A glutamine in a loop of the target, a helix-turn-helix domain-containing protein, meets both chains of the antibody Fv considered here. Around it lies a mostly helical site of aromatic, polar and charged side chains. All structures and outcomes below are predicted by a model, and none comes from experiment.

Target: MEQGFTLIDPTKPQRTRKPFKPKVYWTPKDVMAHYQVSAATVSRWKKRGAPFVGPGKTQRVEPEKMERWFARQ

Starting design: VH: EVQLVQSGAEVKKPGESLKISCKGSGYNFTNHSIGWVRQMPGKGLEWMGMILPFDSQIRYSPSFQGQVTISADKSITTAYLQWSSLKASDTAMYYCARVVFRMGGRYLDPWGQGTLVTVSS VL: DIVMTQTPLSSPVTLGQPASISCRSSQSLVDSSGNNYLSWLQQRPGQPPRLLIYKASTRFSGVPDRFSGSGAGTDFTLKISRVEAEDVGVYYCMQSFERTRTFGGGTKVEIK

This is the structural model for those sequences.
């Protein structure tokens, strides 16, 4: 809500559809920015099984899955 | 409980080497960076750098690049700060702190108790 | 490096009265999602720093509700609604927007 979107008064109804929401994915660059690490580090994480999906240049990871995978390492 | 316990105070002479430690417990040590912070006598806080123990990724503050070595040993859940040749101007309190990354947040908690390093002739 | 400027340097306050500390950054600390990477730390005499506030306004666990943070972008404020004797110490803002963290110069809170 306040995490980088236009802030909306939380006491007022907003027009959102709660039953369906597209999954949020991070690119490798988003992972680098979040954890403040290099591309080489993220590449190592992929090799160690970080849960990226999709073909090479379109690889993505769900933030929650990334955090859970990392916690288990 | 999450704790960082630092090695004891040091009294050294200029030119001597020193390695101080910060031992983490109560959490997954490899998943969280450890940052090092200097506080010179009577002065504020200065960021020195951090290490991610998972793969030893190190990020030094530019002011401290080449001045100190940051390292970690995952097997004993310990981070280190090291000088090869101390100067009198290295006299300070040195803190370690756990760097936490969350969605929308980044913070330092907990902090170690500090290691006082005194360098004098 | 992002420069953090705190005012005042010293804040003598009567017990039970409010205190207000300002922190300004040389560049915005907000990301594209609206997150403000600003923390407030307390350092009591002879003690290590401790986290009070992160994300500009989120109180850390165990921090009394008399501490509050506000602001966004480049201007941030820490308020203590009623200063208690245990609140004596030096308060620092810290940015974590960049890899290299930087701290404000500190504000000494003391009972007058």
């Amino acid at each position: 809500m306040e995490q980088g979107f236009t802030l909306i008064d939380p006491t007022k109804p907003q027009r959102t559809r709660k039953p369906f929401k597209p999954k949020v994915y991070w690119t490798p660059k988003d992972v680098m920015a979040h954890y403040q690490v290099s591309a080489a580090t993220v590449s190592r994480w992929k090799k160690r099984g970080a849960p990226f999906v999709g073909p090479g240049k379109t690889q993505r990871v769900e933030p929650e899955k990334m955090e859970r995978w990392f916690a288990r390492q | 409980e999450v704790q960082l316990v630092q090695s004891g105070a040091e009294v050294k002479k200029p030119g001597e080497s020193l390695k101080i430690s910060c031992k983490g417990s109560g959490y997954n040590f490899t998943n969280h960076s450890i940052g090092w912070v200097r506080q010179m006598p009577g002065k504020g806080l200065e960021w020195m750098g951090m290490i991610l123990p998972f793969d030893s990724q190190i990020r030094y503050s530019p002011s401290f690049q080449g001045q100190v070595t940051i390292s970690a040993d995952k097997s004993i859940t310990t981070a280190y700060l090291q000088w090869s040749s101390l100067k009198a101007s290295d006299t300070a309190m040195y803190y370690c702190a756990r760097v936490v990354f969350r969605m929308g947040g980044r913070y330092l908690d907990p902090w170690g108790q500090g290691t006082l390093v005194t360098v004098s002739s | 490096d992002i420069v953090m400027t705190q005012t005042p340097l010293s804040s003598p306050v009567t017990l039970g009265q409010p205190a207000s500390i300002s922190c300004r950054s040389s560049q915005s600390l907000v990301d594209s999602s609206g997150n403000n990477y600003l923390s407030w730390l307390q350092q009591r005499p002879g003690q290590p720093p401790r986290l009070l506030i992160y994300k500009a306004s989120t109180r850390f666990s165990g921090v009394p509700d008399r501490f509050s943070g506000s602001g966004a972008g480049t201007d941030f404020t820490l308020k203590i609604s009623r200063v208690e004797a245990e609140d004596v110490g030096v308060y620092y803002c810290m940015q974590s927007f960049e890899r290299t963290r930087t701290f404000g110069g500190g504000t000494k809170v003391e009972i007058k």

The prefixes H: and L: mark the antibody's heavy and light chains, and residues without a prefix belong to the target. Numbering is sequential along each chain.

Initially, H:Phe101, H:Arg106, L:Arg99 and L:Arg101 surround that glutamine, Gln36. CDR-H2 faces the helix bearing Thr41, Arg44, Trp45 and Arg48, while CDR-H1 lies near the target's C-terminus.

## Round 1: H:Asn31

The replacement H:Asn31→Ser shortens a CDR-H1 side chain that hydrogen-bonds to the Phe70 backbone and rests against Phe70 and Ala71. The variant ranks about level with the starting design, which remains the current lead. Serine touches Gln73 instead, apparently exchanging one peripheral contact for another of similar worth.

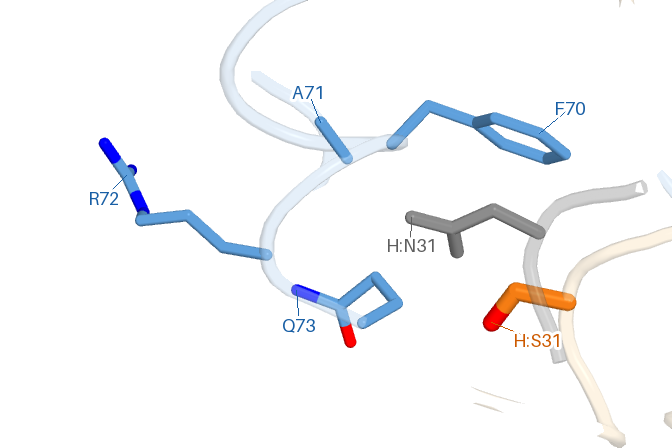
H:Asn31→Ser near Phe70, Ala71 and Gln73, with the old side chain gray, the new one orange and target residues blue. Here and below, any dashes link polar atoms that lie close in one sampled model; some don't hold up in repeat predictions, and the text doesn't count them.

## Round 2: H:Asn31

H:Asn31→Thr puts a branched side chain in place of the same contact with Phe70 and Ala71. It is predicted to be tolerated, without a gain, and is not kept. Threonine also settles against Gln73, suggesting that several small polar residues serve equally here.

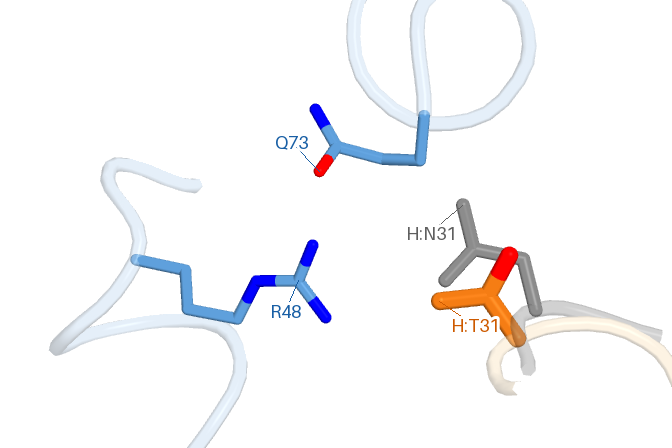
H:Asn31→Thr near Arg48 and Gln73, with the old binder superimposed on the new pose.

## Round 3: H:Ser33

H:Ser33→Phe enlarges a CDR-H1 residue that has no consistent contact with the target. The modelled interface improves, and this variant becomes the current lead. The ring lies against Val37, while H:Asp55 gains contact with Thr41 and H:Arg59 hydrogen-bonds to the Gln36 backbone. A larger nonpolar side chain probably fills space that serine leaves empty, helping CDR-H2 settle alongside it.

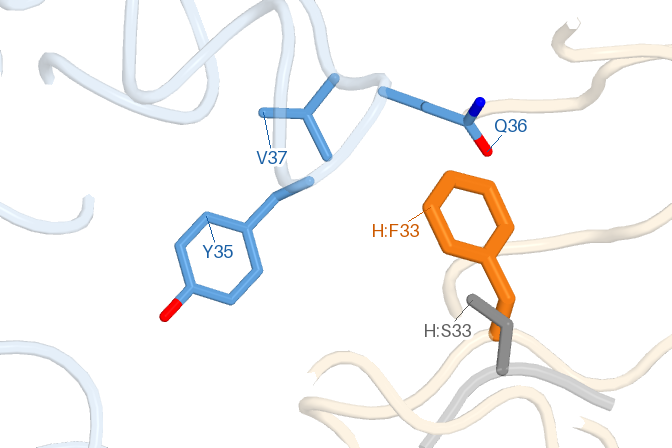
H:Ser33→Phe beside Tyr35, Gln36 and Val37.

## Round 4: H:Phe54

In the current lead, H:Phe54 of CDR-H2 lies across Thr41, Arg44, Trp45 and Arg48. Enlarging its ring with H:Phe54→Trp is computed to be unfavorable, so phenylalanine stays. Tryptophan keeps only the contacts with Trp45 and Arg48. The bulkier indole may fit this helical surface less closely, a reminder that a larger residue need not touch more of its partner.

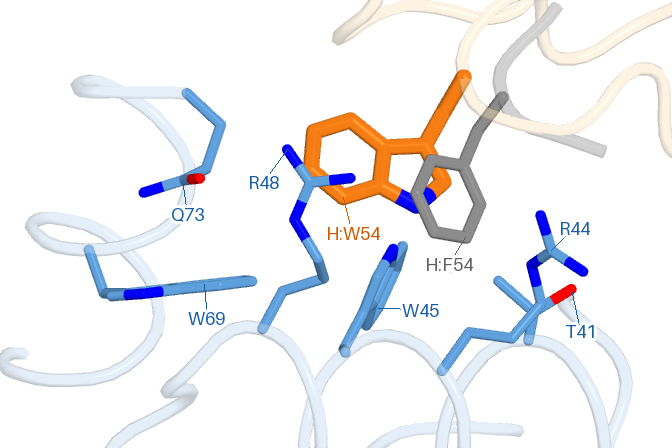
H:Phe54→Trp with Thr41, Arg44, Trp45 and Arg48.

## Round 5: H:Gln57

H:Gln57→Thr shortens a CDR-H2 residue that touches Val37 and Ser38 and hydrogen-bonds to Thr41 and the Ser38 backbone. The variant ranks lower and is set aside. Only the bond to Thr41 survives, and H:Asp55 no longer rests against Thr41. Threonine's single hydroxyl seems unable to serve both Ser38 and Thr41.

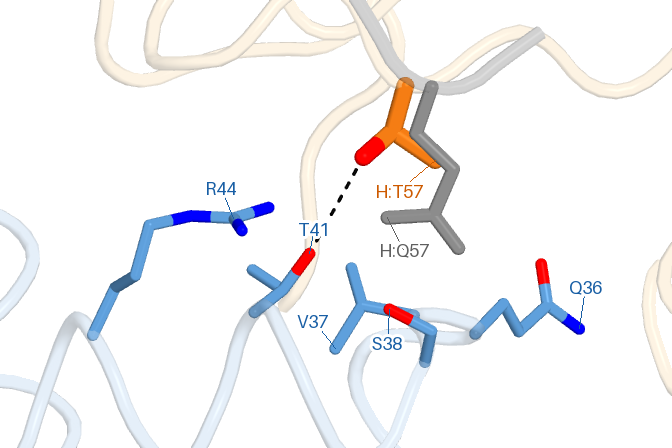
H:Gln57→Thr near Val37, Ser38 and Thr41.

## Round 6: H:Arg102

H:Arg102→Asp reverses the charge of a CDR-H3 residue that forms a salt bridge with Glu67 and bonds to His34 through its own backbone. The result is a predicted loss, and arginine is retained. The backbone bond persists, but the salt bridge disappears. Placing a carboxylate near Glu67 plausibly turns attraction into repulsion.

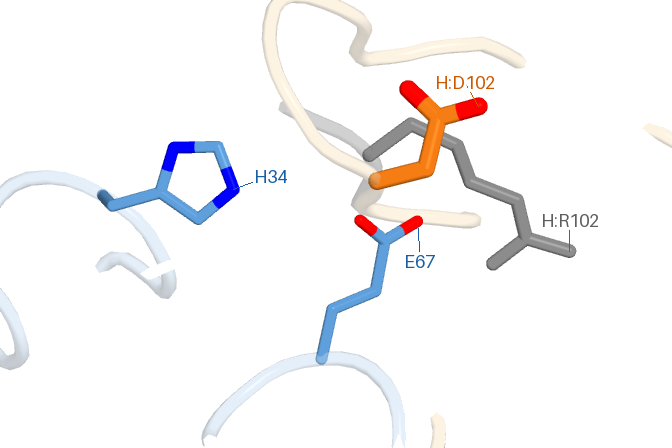
H:Arg102→Asp with His34 and Glu67.

## Round 7: H:Phe54

H:Phe54→Arg exchanges the ring spanning Thr41, Arg44, Trp45 and Arg48 for a flexible, positively charged side chain. The modelled interface deteriorates, leaving the current lead unchanged. The new arginine touches only Arg48, bringing like charges close together. Repulsion and the loss of aromatic packing probably both contribute.

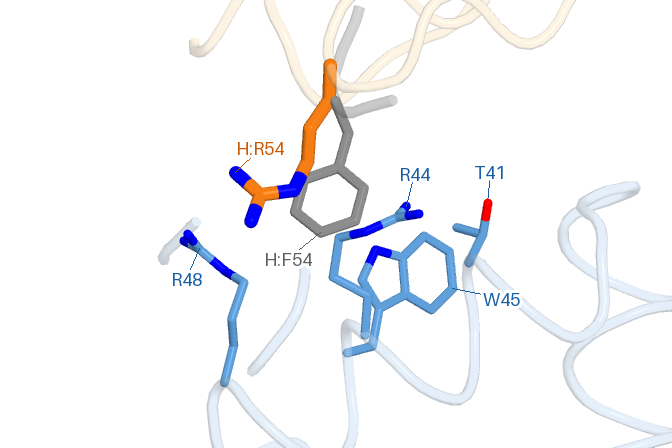
H:Phe54→Arg facing Thr41, Arg44, Trp45 and Arg48.

## Round 8: H:Phe33

H:Phe33→Met replaces the ring resting on Val37 with an unbranched nonpolar chain. This is predicted to be advantageous and is carried forward. Methionine only grazes Tyr35, Gln36 and Val37, so its own contacts do not explain the gain. H:Gln57 does acquire a hydrogen bond to Ser38, and methionine may fill the space while letting its neighbors sit more comfortably.

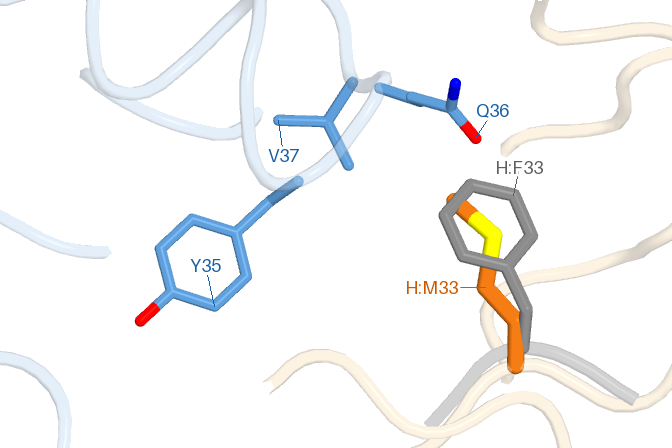
H:Phe33→Met beside Tyr35, Gln36 and Val37.

## Round 9: H:Phe54

H:Phe54→Leu keeps a hydrophobic residue but removes the ring, which now contacts Arg44, Trp45 and Arg48. The variant ranks far lower and is dropped. Leucine reaches Trp45 and Arg48 but misses Arg44. The salt bridge from H:Arg102 to Glu67 and the contact of H:Met103 with Glu64 also vanish, although H:Asn31 gains a bond to the Ala71 backbone and H:Leu52 meets Trp45. Tryptophan, arginine and leucine all lose Arg44, suggesting that both the size and the flatness of phenylalanine matter.

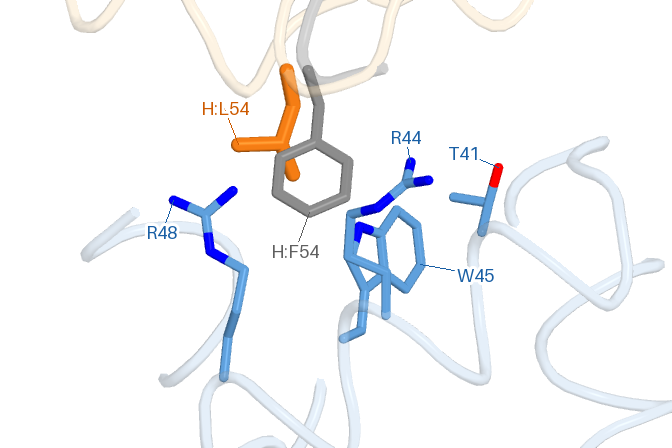
H:Phe54→Leu with Thr41, Arg44, Trp45 and Arg48.

## Round 10: H:Phe54 and H:Gly105

H:Phe54→Leu + H:Gly105→Ala removes the same ring from Arg44, Trp45 and Arg48 and adds a methyl group to a CDR-H3 glycine that brushes His34. The pair is computed to be unfavorable and is not adopted. Leucine again misses Arg44, the Glu67 salt bridge is again absent, and alanine makes no stable target contact. The loss is smaller than with leucine alone, so alanine may soften it, though the contacts do not show how.

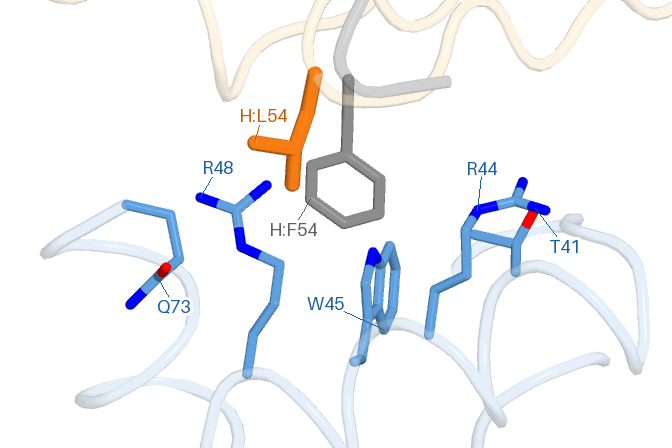
H:Phe54→Leu in the paired variant, near Arg44, Trp45 and Arg48.

## Round 11: H:Met103 and L:Arg99

H:Met103→Gly + L:Arg99→Ala trims two long side chains. The CDR-H3 methionine touches Pro63 and Glu64 and bonds to Glu67 through its backbone, while the CDR-L3 arginine leans on Gln36. Together the replacements yield a predicted gain, and both enter the current lead.

Glycine keeps the bond to Glu67, alanine still touches Gln36, and the backbones of L:Ser96 and L:Phe97 now hydrogen-bond to Gln36. Meanwhile H:Asn31 leaves Phe70, and H:Arg102 loses its His34 bond and Glu67 salt bridge, so that bridge appears dispensable. Alanine may let CDR-L3 approach more closely, but neither replacement can be credited alone.

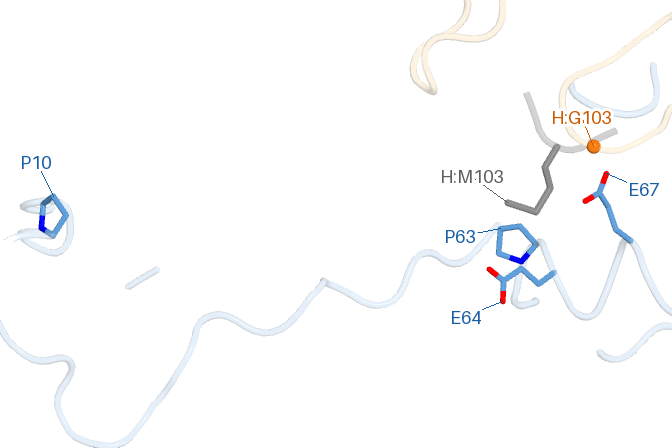
H:Met103→Gly near Pro63, Glu64 and Glu67.

## Round 12: H:Leu52 and H:Arg59

H:Leu52→Gln + H:Arg59→His alters two CDR-H2 residues: a leucine in light contact with Val37, Thr41 and Trp45, and an arginine bonded to the Gln36 backbone. The modelled interface deteriorates sharply, and the current lead stands.

Glutamine skims Val37 and Thr41, and histidine only brushes Gln36. H:Met33 gains contact with Gln36 and H:Phe54 with Ala40 and Thr41, but H:Asn28 and H:Asn31 lose Gln73. The cost could come from a polar amide in nonpolar surroundings, from histidine's shorter reach, or from both.

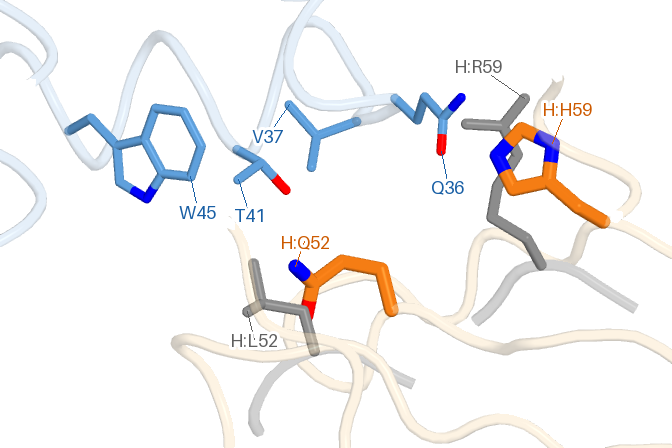
H:Leu52→Gln + H:Arg59→His with Gln36, Val37, Thr41 and Trp45.

## Round 13: H:Leu52 and L:Arg101

H:Leu52→Trp + L:Arg101→Asn enlarges the leucine beside Val37, Thr41 and Trp45 and shortens a CDR-L3 residue that hydrogen-bonds to Gln36. The combination is predicted to be severely damaging and is discarded. The antibody can no longer be placed reliably on the target, so no new contacts can be assigned. Crowding by tryptophan and loss of the Gln36 bond are possible causes that this round cannot separate.

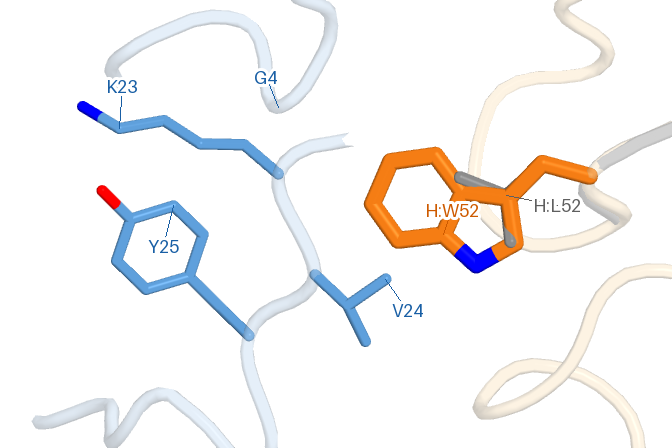
H:Leu52→Trp with Gly4, Lys23, Val24 and Tyr25, the old binder superimposed on the new pose.

## Round 14: H:Gln57 and H:Gly103

H:Gln57→Asp + H:Gly103→Leu changes a glutamine that by now merely rests against Ser38 and a glycine whose backbone bonds to Glu67. The variant ranks higher and becomes the current lead.

Aspartate hydrogen-bonds to Thr41 and to both the backbone and side chain of Ser38. Leucine keeps the Glu67 bond and nestles among Trp26, Pro63, Glu64 and Glu67. In addition, H:Leu52 closes on Trp45, H:Arg102 regains its His34 bond, and H:Arg59 shifts from the backbone of Gln36 to that of Val37. A carboxylate suits clustered hydroxyl and backbone NH donors, and leucine can cover nonpolar surface, so either or both may account for the gain.

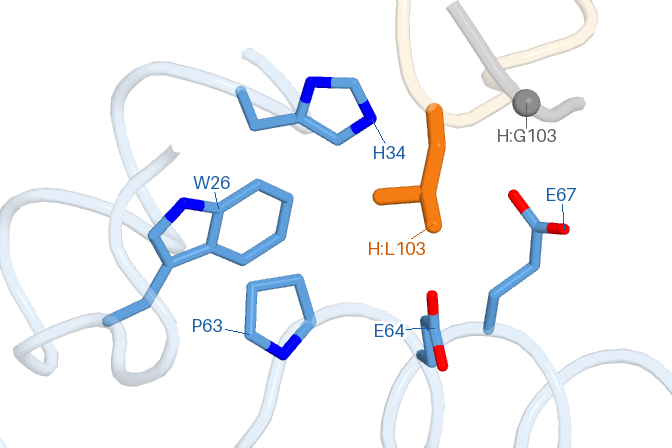
H:Gly103→Leu among Trp26, Pro63, Glu64 and Glu67.

## Round 15: H:Asp57 and H:Phe101

H:Asp57→Trp + H:Phe101→Thr replaces the carboxylate bonded to Ser38 and Thr41 and the CDR-H3 ring lying along His34, Tyr35 and Gln36. The predicted loss is large, and neither replacement is kept. Tryptophan lies against Gln36, Val37 and Ser38 without aspartate's hydrogen bonds, while threonine touches only His34 and Tyr35. H:Leu52 also loses Trp45, and H:Arg59 its bond to Val37. Bulk seems a poor substitute for matched polar contacts, although the missing phenyl ring may matter as much.

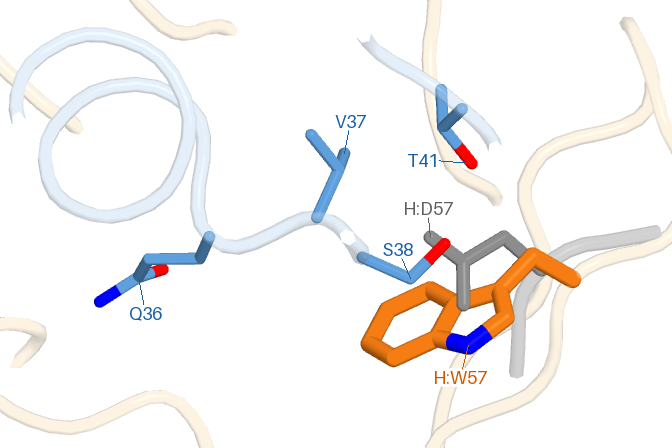
H:Asp57→Trp beside Gln36, Val37, Ser38 and Thr41.

## The resulting design

The best design overall comes from round 14. It differs from the start by H:Ser33→Met + H:Gln57→Asp + H:Met103→Leu + L:Arg99→Ala, ranks far higher, and has a confidently predicted interface.

Final design: VH: EVQLVQSGAEVKKPGESLKISCKGSGYNFTNHMIGWVRQMPGKGLEWMGMILPFDSDIRYSPSFQGQVTISADKSITTAYLQWSSLKASDTAMYYCARVVFRLGGRYLDPWGQGTLVTVSS VL: DIVMTQTPLSSPVTLGQPASISCRSSQSLVDSSGNNYLSWLQQRPGQPPRLLIYKASTRFSGVPDRFSGSGAGTDFTLKISRVEAEDVGVYYCMQSFEATRTFGGGTKVEIK

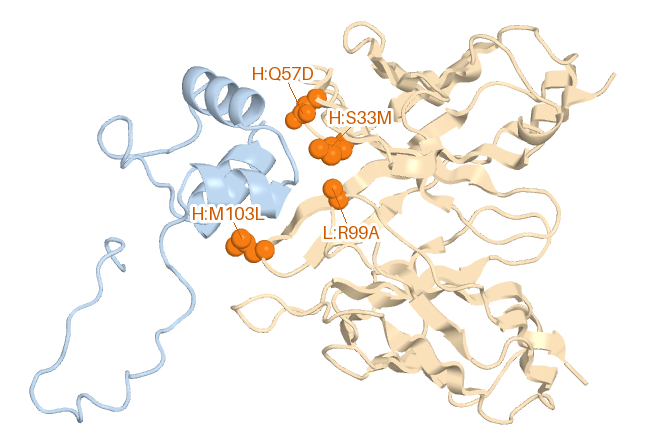
The whole final complex, with the target pale blue, the binder pale orange and side chains that differ from the start as orange spheres.

## What the target wants

The predictions favor a binder that encloses Gln36 and packs against the helices around it. H:Phe101, H:Arg106 and a small residue, L:Ala99, lie against the glutamine, while L:Arg101 and the CDR-L3 backbone supply hydrogen bonds. Single replacements give the firmest guidance: keep the phenyl ring of H:Phe54 across Arg44, Trp45 and Arg48, and use a sizeable, flexible nonpolar residue such as H:Met33 near Val37. H:Asn31 can give way to serine or threonine.

With less certainty, paired replacements favor a compact hydrogen-bond acceptor, H:Asp57, at Ser38 and Thr41, and a long donor, H:Arg59, at the loop backbone. They also favor aliphatic side chains, H:Leu52 beside Trp45 and H:Leu103 beside Trp26 and Pro63. H:Asp55, never varied, complements the charge of Arg44.

The predictions disfavor a larger, aliphatic or positive residue in place of H:Phe54, threonine facing Ser38, and an acid in place of H:Arg102 near Glu67. They also argue against combinations that make H:Leu52 polar or bulky, or that strip hydrogen bonds and aromatic packing from the loop running from Gln36 to Ser38.